# Mutating a minibinder against glutathione transferase from *Caenorhabditis briggsae*

Target, glutathione transferase (possibly one domain of it): MVSYKLTYFDGRGAGEICRQIFAYAGQEYEDQRLTDEQWEESPIQPTPNAHHRRKASCSIPRHVSLPCSRVWHQRENSFRRGSTRPYLAVKLGYTEGDADTLYKTVYLPAFKKHYGFLSKALKSSGHGFLVGDSLTWIDLLVAQHSADLLKREGESLFDEYPEMKTHSQDVQRIPQIAKWIEKRPVSDW

Starting binder, 85 residues: DDTLEEFLELIEELDKEFKELKENPGPDLPKFLTKMIHVQEYLFFYGLFDDGGFDDFDFDDFDFPMTLEQKDGGIHKVFGTNASR

The predicted pose of the binder on its target:
């Protein structure tokens, strides 16, 4: 019998898509969530909603497989390359900068580019899924990301892409996903 | 539009792996989850579309503060974080 144990922070973040794939497949697994003490100086989270936990000083527990300062350095170096990372880093308090200017000149253009591509894919399929005529893992990933953006940045961000808001709502109402969402721990991120 | 086609091709390739894993979630599931996390990182946090699209995408270059353990009949494997990269 195969068994799985997922270890990640106590939040949605990059771990949530893994949890939703397990839930959709009906695959049992151990959902181990690390405490703030184990990840106090963890690198910038893959999710923008990790703000509360990411404000704590990162201290690298000696028994973790990767030092959090090393992961932080790699993600910090990547901030200059990505379009949404400079805004998110300032908004979440990891770097100094002008969040309003970064939102208007960096974040919004990148969001429109990314969601422009996603909207085209959704419309091209014609079935309410991003690829083909049935649910795939990318629908789970994008639906959760959209739900997080709707909450973090406000629903007006999706005024140009109302079909992406509808897609997120429809995917997250799938019974196995909805059941997981109802029972998962509440988190800011 | 070339970036959109590259994106859809990548998703279709990973979708084939996903459907196989759903039917038989055996030893390849952690490897697939690692690829998916990398795609998520590029799409939403690292701004993959700003770097000229997916032709520069490298699944092996990212670090994650996440591990997945698999136990199969006494065999124990650990995946995640960049120690193996």
């Amino acid at each position: 019998m195969v068994s799985y144990k997922l270890t990640y922070f106590d939040g949605r973040g990059a771990g949530e898509i893994c949890r939703q794939i397990f839930a959709y497949a009906g695959q049992e697994y151990e959902d181990q969530r690390l405490t703030d003490e184990q990840w106090e100086e963890s690198p910038i989270q893959p999710t923008p909603n990790a703000h509360h936990r990411r404000k704590a000083s990162c201290s690298i527990p000696r028994h973790v497989s990767l030092p959090c300062s090393r992961v932080w350095h790699q993600r910090e170096n990547s901030f200059r390359r990505g379009s949404t990372r400079p805004y998110l880093a300032v908004k979440l308090g990891y770097t100094e900068g002008d969040a309003d200017t970064l939102y208007k000149t960096v974040y919004l253009p990148a969001f429109k580019k990314h969601y422009g591509f996603l909207s085209k894919a959704l419309k091209s399929s014609g079935h309410g899924f991003l690829v083909g005529d049935s649910l795939t893992w990318i629908d789970l990933l994008v639906a959760q990301h959209s739900a997080d953006l709707l909450k973090r940045e406000g629903e007006s961000l999706f005024d140009e892409y109302p079909e992406m808001k509808t897609h997120s709502q429809d995917v997250q109402r799938i019974p196995q996903i909805a059941k997981w969402i109802e029972k998962r721990p509440v988190s800011d991120w | 539009d070339d970036t959109l086609e590259e994106f859809l091709e990548l998703i279709e390739e990973l979708d084939k792996e996903f459907k196989e894993l759903k039917e038989n979630p055996g030893p390849d599931l952690p490897k697939f989850l690692t690829k998916m996390i990398h795609v998520q990182e590029y799409l939403f946090f690292y701004g993959l579309f700003d770097d000229g699209g997916f032709d520069d995408f490298d699944f092996d270059d990212f670090d994650f503060p996440m591990t997945l353990e698999q136990k199969d009949g006494g065999i124990h494997k650990v995946f995640g974080t960049n120690a193996s990269r």

Every complex here was modelled and every verdict on binding was computed from those models; nothing was measured.

## Glu41 to asparagine, Leu43 to valine, Phe44 and Phe45 to leucine

The first mutant changed four neighbours on the binder's second helix: asparagine in place of Glu41, valine in place of Leu43, and leucine in place of both Phe44 and Phe45. Glu41 had formed a salt bridge with target Arg75, and Phe44 had lain against Leu141, Val142 and His145. Leu43 and Phe45 had made only glancing contacts.

Upon these mutations, the complex with the target was predicted to form less readily, so the starting design stood. The pose shifted and none of the four new side chains kept a lasting contact. Asparagine has no charge to offer Arg75, which may be part of the reason.

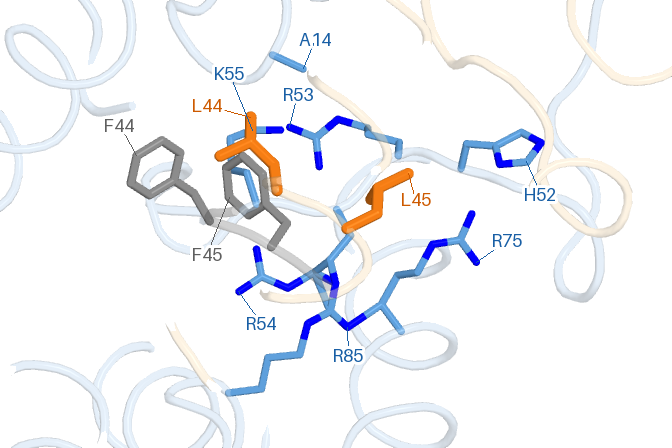
Close-up of leucine in place of Phe45 and Phe44, with target residues including Arg75 and Arg85. Here and below, any dashes link polar atoms that lie close in one sampled model; the text counts only contacts that most of the models share.

## Phe44 to leucine, Phe45 to asparagine, Tyr46 to phenylalanine, Gln70 to lysine

This mutant again put leucine in place of Phe44, now with asparagine in place of Phe45, phenylalanine in place of Tyr46 and lysine in place of Gln70. Tyr46, in the loop after helix 2, had hydrogen-bonded to target Arg75 and leaned on it. Gln70, on the binder's strand, had rested on Val2 and Tyr4.

Where these mutations were made, the binder's predicted affinity was roughly preserved, and the starting design was retained. Residues 44 to 46 lost their contacts, but Lys70 stayed on Val2 and Tyr4. In the shifted pose, binder Phe49 reached Val142 and His145, which may have offset the losses.

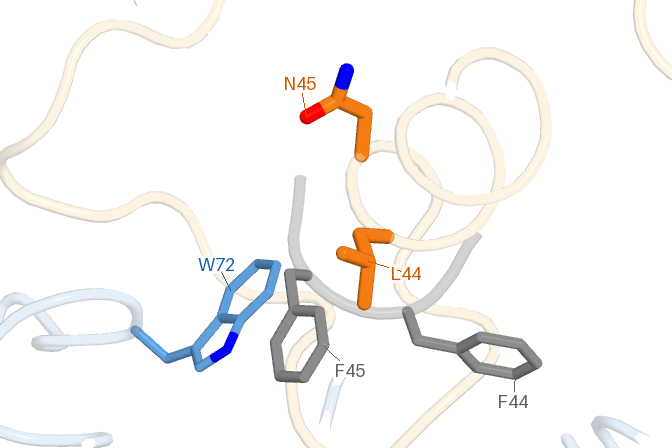
Close-up of asparagine in place of Phe45 and leucine in place of Phe44, with target Trp72.

## Asp1 to glutamate, Ile11 to glutamine, Leu33 to valine, Glu41 to leucine

Here glutamate replaced Asp1, a terminal residue without lasting contact, and leucine replaced Glu41, the partner of Arg75. Glutamine took the place of Ile11, which had sat on helix 1 against Val131, Trp137 and Ile138. Valine took the place of Leu33, which had faced Cys18, Ile21 and Phe22 from helix 2.

As far as binding the target goes, the combination was predicted to be detrimental, and it was dropped. The model settled on no reliable arrangement, so there are no new contacts to read. Polar glutamine probably suits Ile11's greasy surroundings poorly, but any of the four could be to blame.

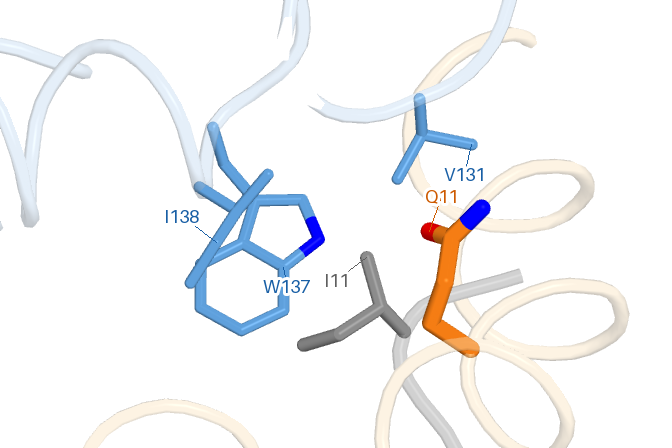
Close-up of glutamine in place of Ile11, with target Val131, Trp137 and Ile138.

## Gly26 to glutamate, Met36 to aspartate, Phe44 to leucine, Tyr46 to phenylalanine

Glutamate replaced Gly26, a loop residue whose backbone had hydrogen-bonded to target Tyr4. Aspartate replaced Met36, which had nestled mid-helix 2 among Ile17, Cys18, Ile21 and Trp137. Leucine in place of Phe44 and phenylalanine in place of Tyr46 completed the set.

Upon these mutations, the complex was predicted to form far less readily, and the starting design remained the reference. Again no dependable pose emerged. The changes at 44 and 46 had been tolerated together in an earlier mutant, so suspicion falls on the other two. A charge at 36, among nonpolar residues, is the likelier problem, though this was not isolated.

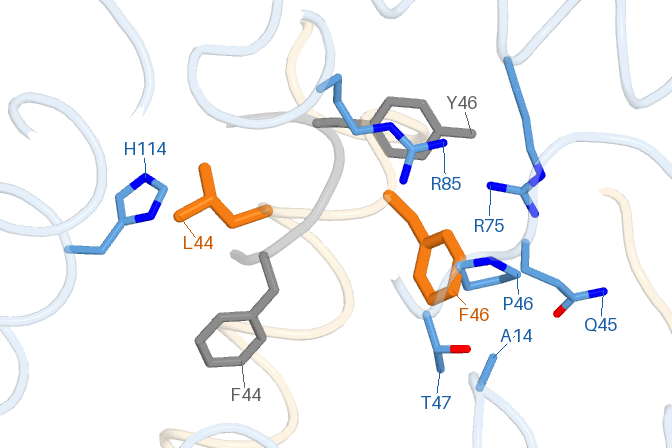
Close-up of phenylalanine in place of Tyr46 and leucine in place of Phe44, with target residues including Arg75, Arg85 and His114.

## Phe45 to threonine, Tyr46 to asparagine, Met66 to isoleucine, Ser84 to proline

Threonine replaced Phe45, asparagine replaced Tyr46, and proline replaced Ser84, a residue near the C-terminus that had touched nothing steadily. Isoleucine replaced Met66, which had reached from a loop to Leu6, Tyr8, Ala14, Gly15 and Cys18.

Where these mutations were made, predicted affinity climbed, and all four were carried forward. Yet the contacts grew sparser: Thr45 only brushed Arg75, Asn46 and Pro84 held nothing, and Ile66 kept Tyr8 and Ala14. The pose shifted, but the contacts do not explain the gain.

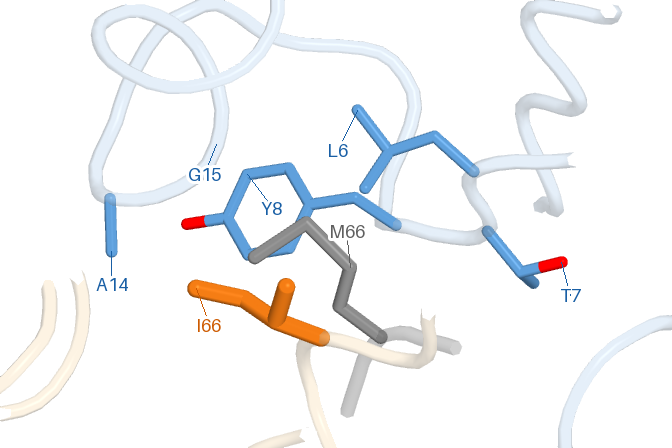
Close-up of isoleucine in place of Met66, with target Leu6, Thr7, Tyr8, Ala14 and Gly15.

## Glu6 to tyrosine, Leu14 to aspartate, Met36 to valine, Leu48 to isoleucine

On helix 1, tyrosine replaced Glu6, which had no lasting contact, and aspartate replaced Leu14, which had lain against Trp137. Valine replaced Met36, by now resting on Ile21 and Trp137. Isoleucine replaced Leu48, a loop residue that touched His114 and hydrogen-bonded to it through its backbone.

As far as binding the target goes, the set was predicted to be beneficial, and it became part of the best design so far. Val36 touched Ile17 as well as Ile21 and Trp137, as might be expected of a nonpolar side chain there. Ile48 stayed on His114, Tyr6 found no partner, and Asp14 merely skimmed Trp137.

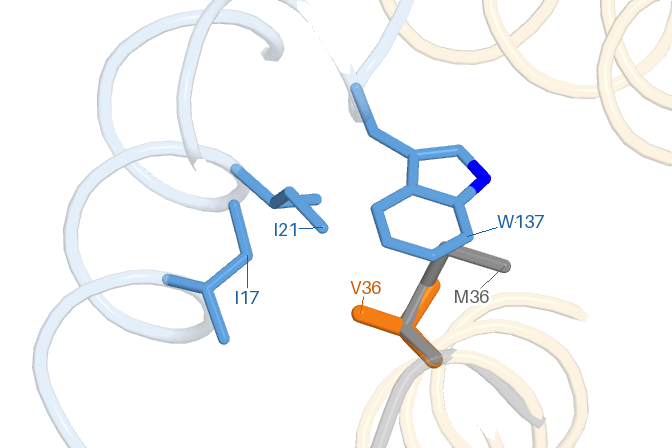
Close-up of valine in place of Met36, with target Ile17, Ile21 and Trp137.

## Glu5 to arginine, Phe18 to methionine

Both mutations fell on helix 1: arginine in place of Glu5, which had rested on target Phe117, and methionine in place of Phe18, which had touched Tyr24, Leu135, Thr136, Trp137 and Leu140.

Upon these mutations, the complex was predicted to form about as readily, so neither was adopted. Arg5 stayed on Phe117, and Met18 kept everything but Leu140. Methionine is also large and nonpolar, which probably explains why the site accepted it.

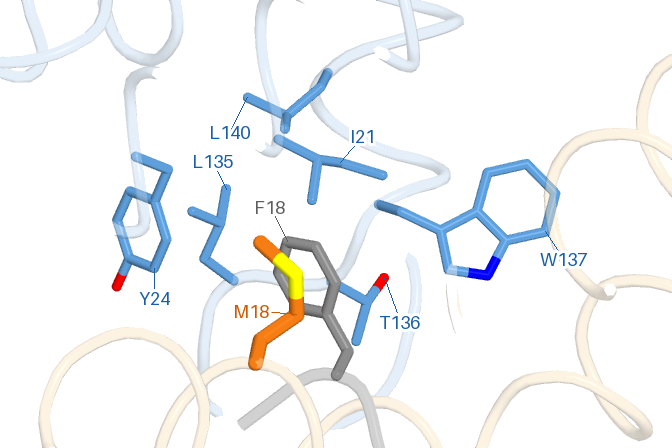
Close-up of methionine in place of Phe18, with target residues including Tyr24, Trp137 and Leu140.

## Thr3 to glutamate, Asp51 to serine, Phe54 to isoleucine, Leu68 to valine

Glutamate replaced Thr3, which had no steady partner, and serine replaced Asp51, a loop residue with passing contacts. Isoleucine replaced Phe54, which had lain on Trp189 from helix 3. Valine replaced Leu68, which had covered Tyr4 and Phe22 from the strand.

Where these mutations were made, predicted affinity was roughly preserved, and the best design so far was unchanged. Ile54 held Trp189 and added Phe9, while Ser51 met Gly13. Val68 only grazed Lys5 and Leu6, perhaps because it is smaller.

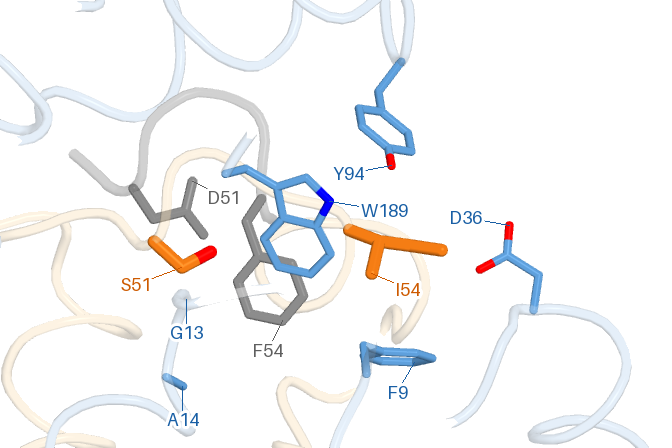
Close-up of isoleucine in place of Phe54 and serine in place of Asp51, with target residues including Phe9, Gly13 and Trp189.

## Gly47 to aspartate, Gly53 and Asp61 to glutamate, Thr67 to isoleucine

Aspartate replaced Gly47, whose backbone had hydrogen-bonded to His114. Glutamate replaced Gly53 and Asp61, both with fleeting contacts from helix 3. Isoleucine replaced Thr67, which had paired backbone to backbone with target Thr7.

As far as binding the target goes, this mutant was predicted to be about neutral, and nothing was taken forward. Asp47 hydrogen-bonded to Ser83 instead, while the two glutamates touched nothing lasting. Ile67 kept the strand pairing and added Trp39 and Ile44, probably through its larger nonpolar side chain, without a visible benefit overall.

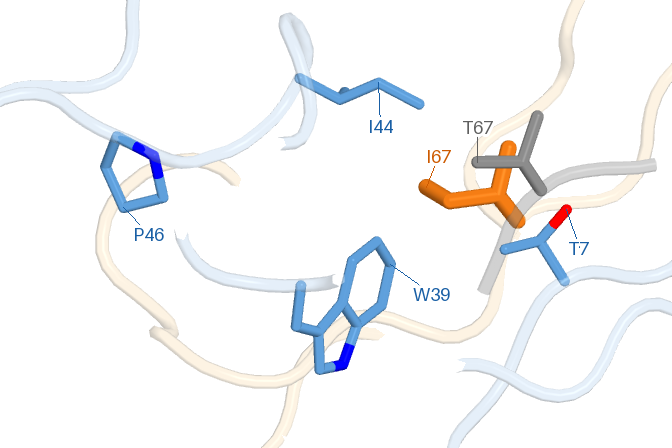
Close-up of isoleucine in place of Thr67, with target Thr7, Trp39, Ile44 and Pro46.

## Lys22 to arginine, Leu29 to isoleucine

Arginine replaced Lys22, a loop residue lying on target Tyr24. Isoleucine replaced Leu29, which had met Tyr4, Phe22 and Gln27 from the start of helix 2.

Upon these mutations, the complex was predicted to form about as readily, and the best design so far kept its lysine and leucine. Arg22 still covered Tyr24, and Ile29 lost only Tyr4. Both swaps preserved charge or nonpolar character, which fits the small effect.

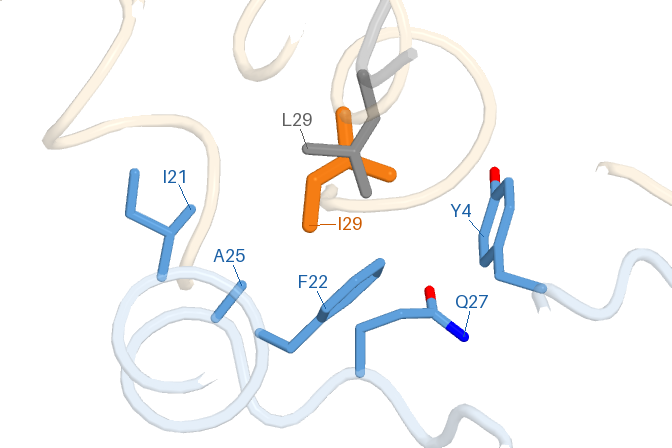
Close-up of isoleucine in place of Leu29, with target Tyr4, Ile21, Phe22, Ala25 and Gln27.

## Phe18 to methionine, Tyr42 to phenylalanine, Asp55 to tyrosine, Phe64 to glycine

Methionine again replaced Phe18, with its broad contacts around Trp137. Phenylalanine replaced Tyr42, which had no steady contact, and tyrosine replaced Asp55, which had brushed Arg85. Glycine replaced Phe64, which had lain on target Phe9 from a loop.

Where these mutations were made, predicted affinity was roughly preserved, and none was kept. Met18 once more lost only Leu140. Tyr55 gained Ala14, which may have compensated for Gly64, now barely in reach of Trp39 and Pro46.

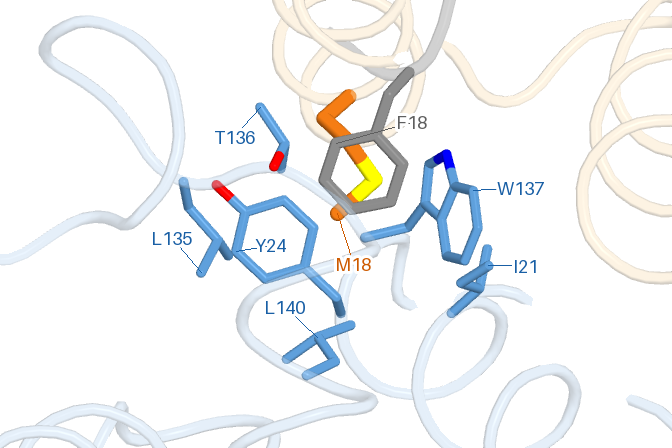
Close-up of methionine in place of Phe18, with target residues including Ile21, Leu135 and Trp137.

## Phe57 to valine, Leu68 to isoleucine, Gln70 to lysine, Gly73 to asparagine

Valine replaced Phe57 on helix 3 and asparagine replaced Gly73 after the strand; neither old residue had held the target. Isoleucine replaced Leu68, on Tyr4 and Phe22, and lysine replaced Gln70, which had touched Val2 and Tyr4 and hydrogen-bonded to the latter.

As far as binding the target goes, the group was predicted to be beneficial, and all four mutations were carried forward. Lys70 kept Val2 and Tyr4 without the hydrogen bond, Ile68 skimmed Lys5 and Leu6, and Asn73 brushed Met1. Binder Leu21 gained target Ile21, but the contacts do not clearly account for the improvement.

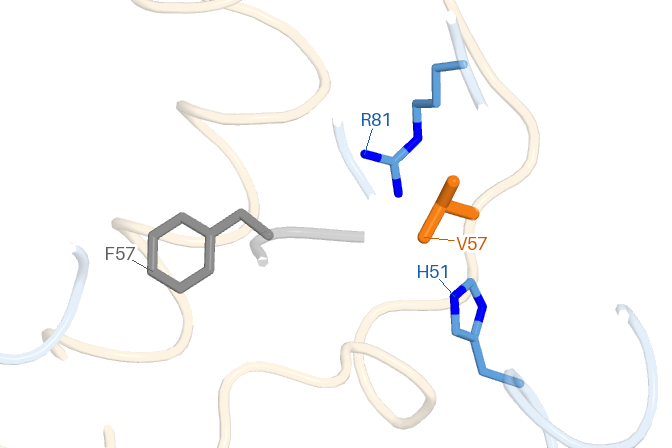
Close-up of valine in place of Phe57, with target His51 and Arg81.

## Phe49 to histidine, Asp63 to glutamate, Phe64 to leucine, Pro65 to methionine

Histidine replaced Phe49, a loop residue on Leu141 and His145. Glutamate replaced Asp63, then without a steady contact. Leucine replaced Phe64, which had touched Ala14, and methionine replaced Pro65, which had lain on Phe9 and Trp39.

Upon these mutations, the complex was predicted to form less readily, and the best design so far stayed put. His49 only grazed Gly82, Leu64 moved to Ile44, and Met65 lost Trp39. The more polar histidine may suit the neighbourhood of Leu141 less well, but the four changes cannot be separated.

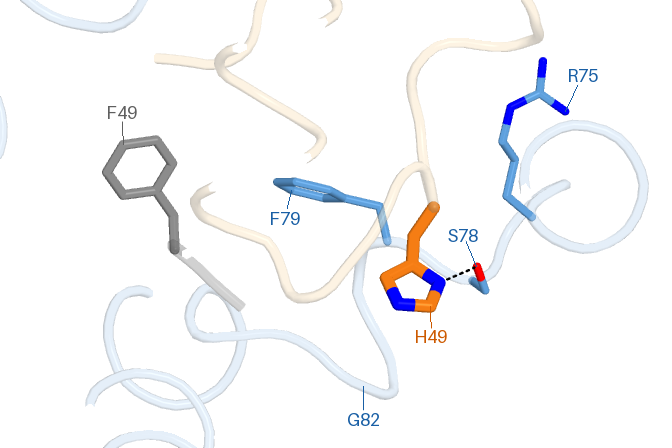
Close-up of histidine in place of Phe49, with target Arg75, Ser78, Phe79 and Gly82.

## Asp1 to glutamate, Asp63 to glutamine

Glutamate replaced Asp1, which had grazed Lys113 and Phe117, and glutamine replaced Asp63, which had no lasting contact.

Where these mutations were made, predicted affinity was roughly preserved, and neither was retained. Glu1 rested on Lys113, probably helped by its opposite charge, and Gln63 brushed His52. Binder Asp50 also formed a salt bridge with Arg85, while Leu21 lost Ile21.

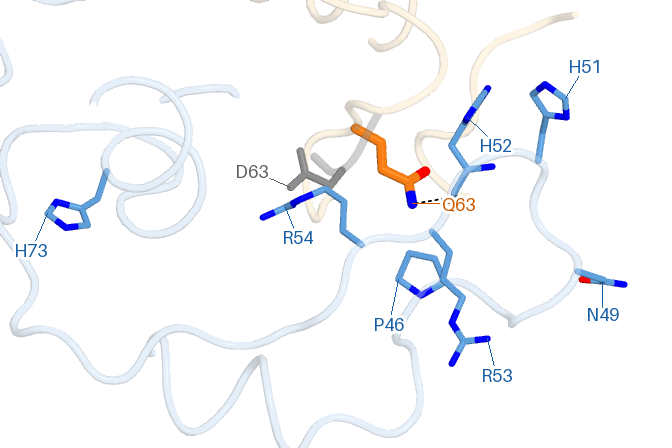
Close-up of glutamine in place of Asp63, with target residues including His51, His52 and Arg53.

## Asp14 to leucine, Pro30 to phenylalanine

Leucine replaced Asp14, restoring the starting residue on helix 1 where aspartate had only skimmed Trp137. Phenylalanine replaced Pro30, which had lain on Tyr4 from helix 2.

As far as binding the target goes, the pair was predicted to be beneficial, and both mutations were adopted. Leu14 settled against Trp137, a plausible nonpolar match, whereas Phe30 barely met Tyr4. Contacts from Leu4, Ile11 and Leu21 were lost, so the gain is only partly explained.

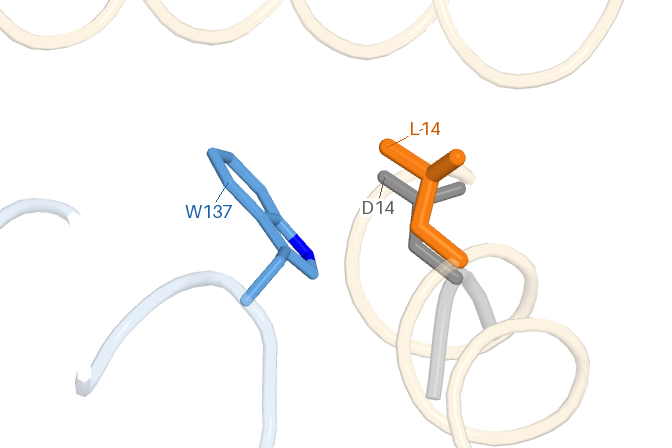
Close-up of leucine in place of Asp14, with target Trp137.

This last mutant was the best design overall, predicted to bind far better than the starting one.

Final binder: DDTLEYFLELIEELDKEFKELKENPGPDLFKFLTKVIHVQEYLFTNGIFDDGGFDDVDFDDFDFPITIEKKDNGIHKVFGTNAPR

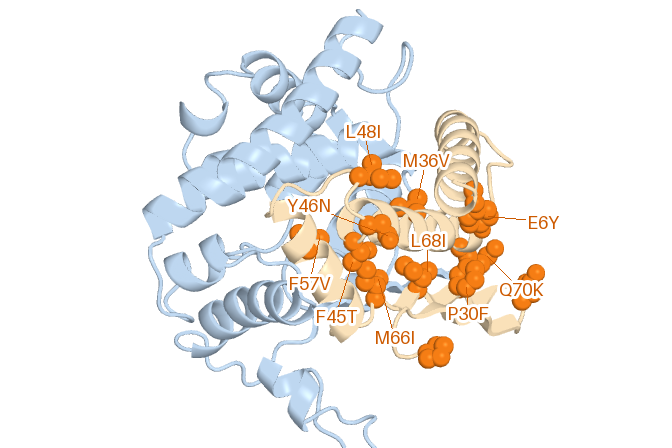
The whole final complex, target pale blue and binder pale orange, with side chains that differ from the start as orange spheres.

## What this target wants from a binder

The predictions favor two nonpolar helices over the target's Ile17, Cys18, Ile21, Phe22 and Trp137. Position 18 accepted phenylalanine or methionine, and 29 leucine or isoleucine. Position 36 seems to want a nonpolar side chain: valine came with a gain, aspartate with a large loss, each in company. Leucine at 14 looks sensible beside Trp137, though aspartate also once arrived in an improved group. Leu33 is worth keeping, but its one replacement was not tested alone.

Along the strand, backbone pairing with target Ser3, Lys5 and Thr7 carries much of the contact. Position 67 tolerated threonine or isoleucine, 68 took leucine, valine or isoleucine, and lysine at 70 held Val2 and Tyr4 in both mutants that carried it. In the loops, isoleucine at 66 suits Tyr8 and Ala14, and acidic Asp50 can pair with Arg85.

What to avoid is mainly charge or strong polarity facing the nonpolar patch, with position 36 the clearest warning. Replacing Ile11 with glutamine or Phe49 with histidine also came with losses, but never alone. Contacts with Arg75 seem less essential: Tyr46 could be replaced, while both changes at Glu41 accompanied losses that remain unassigned.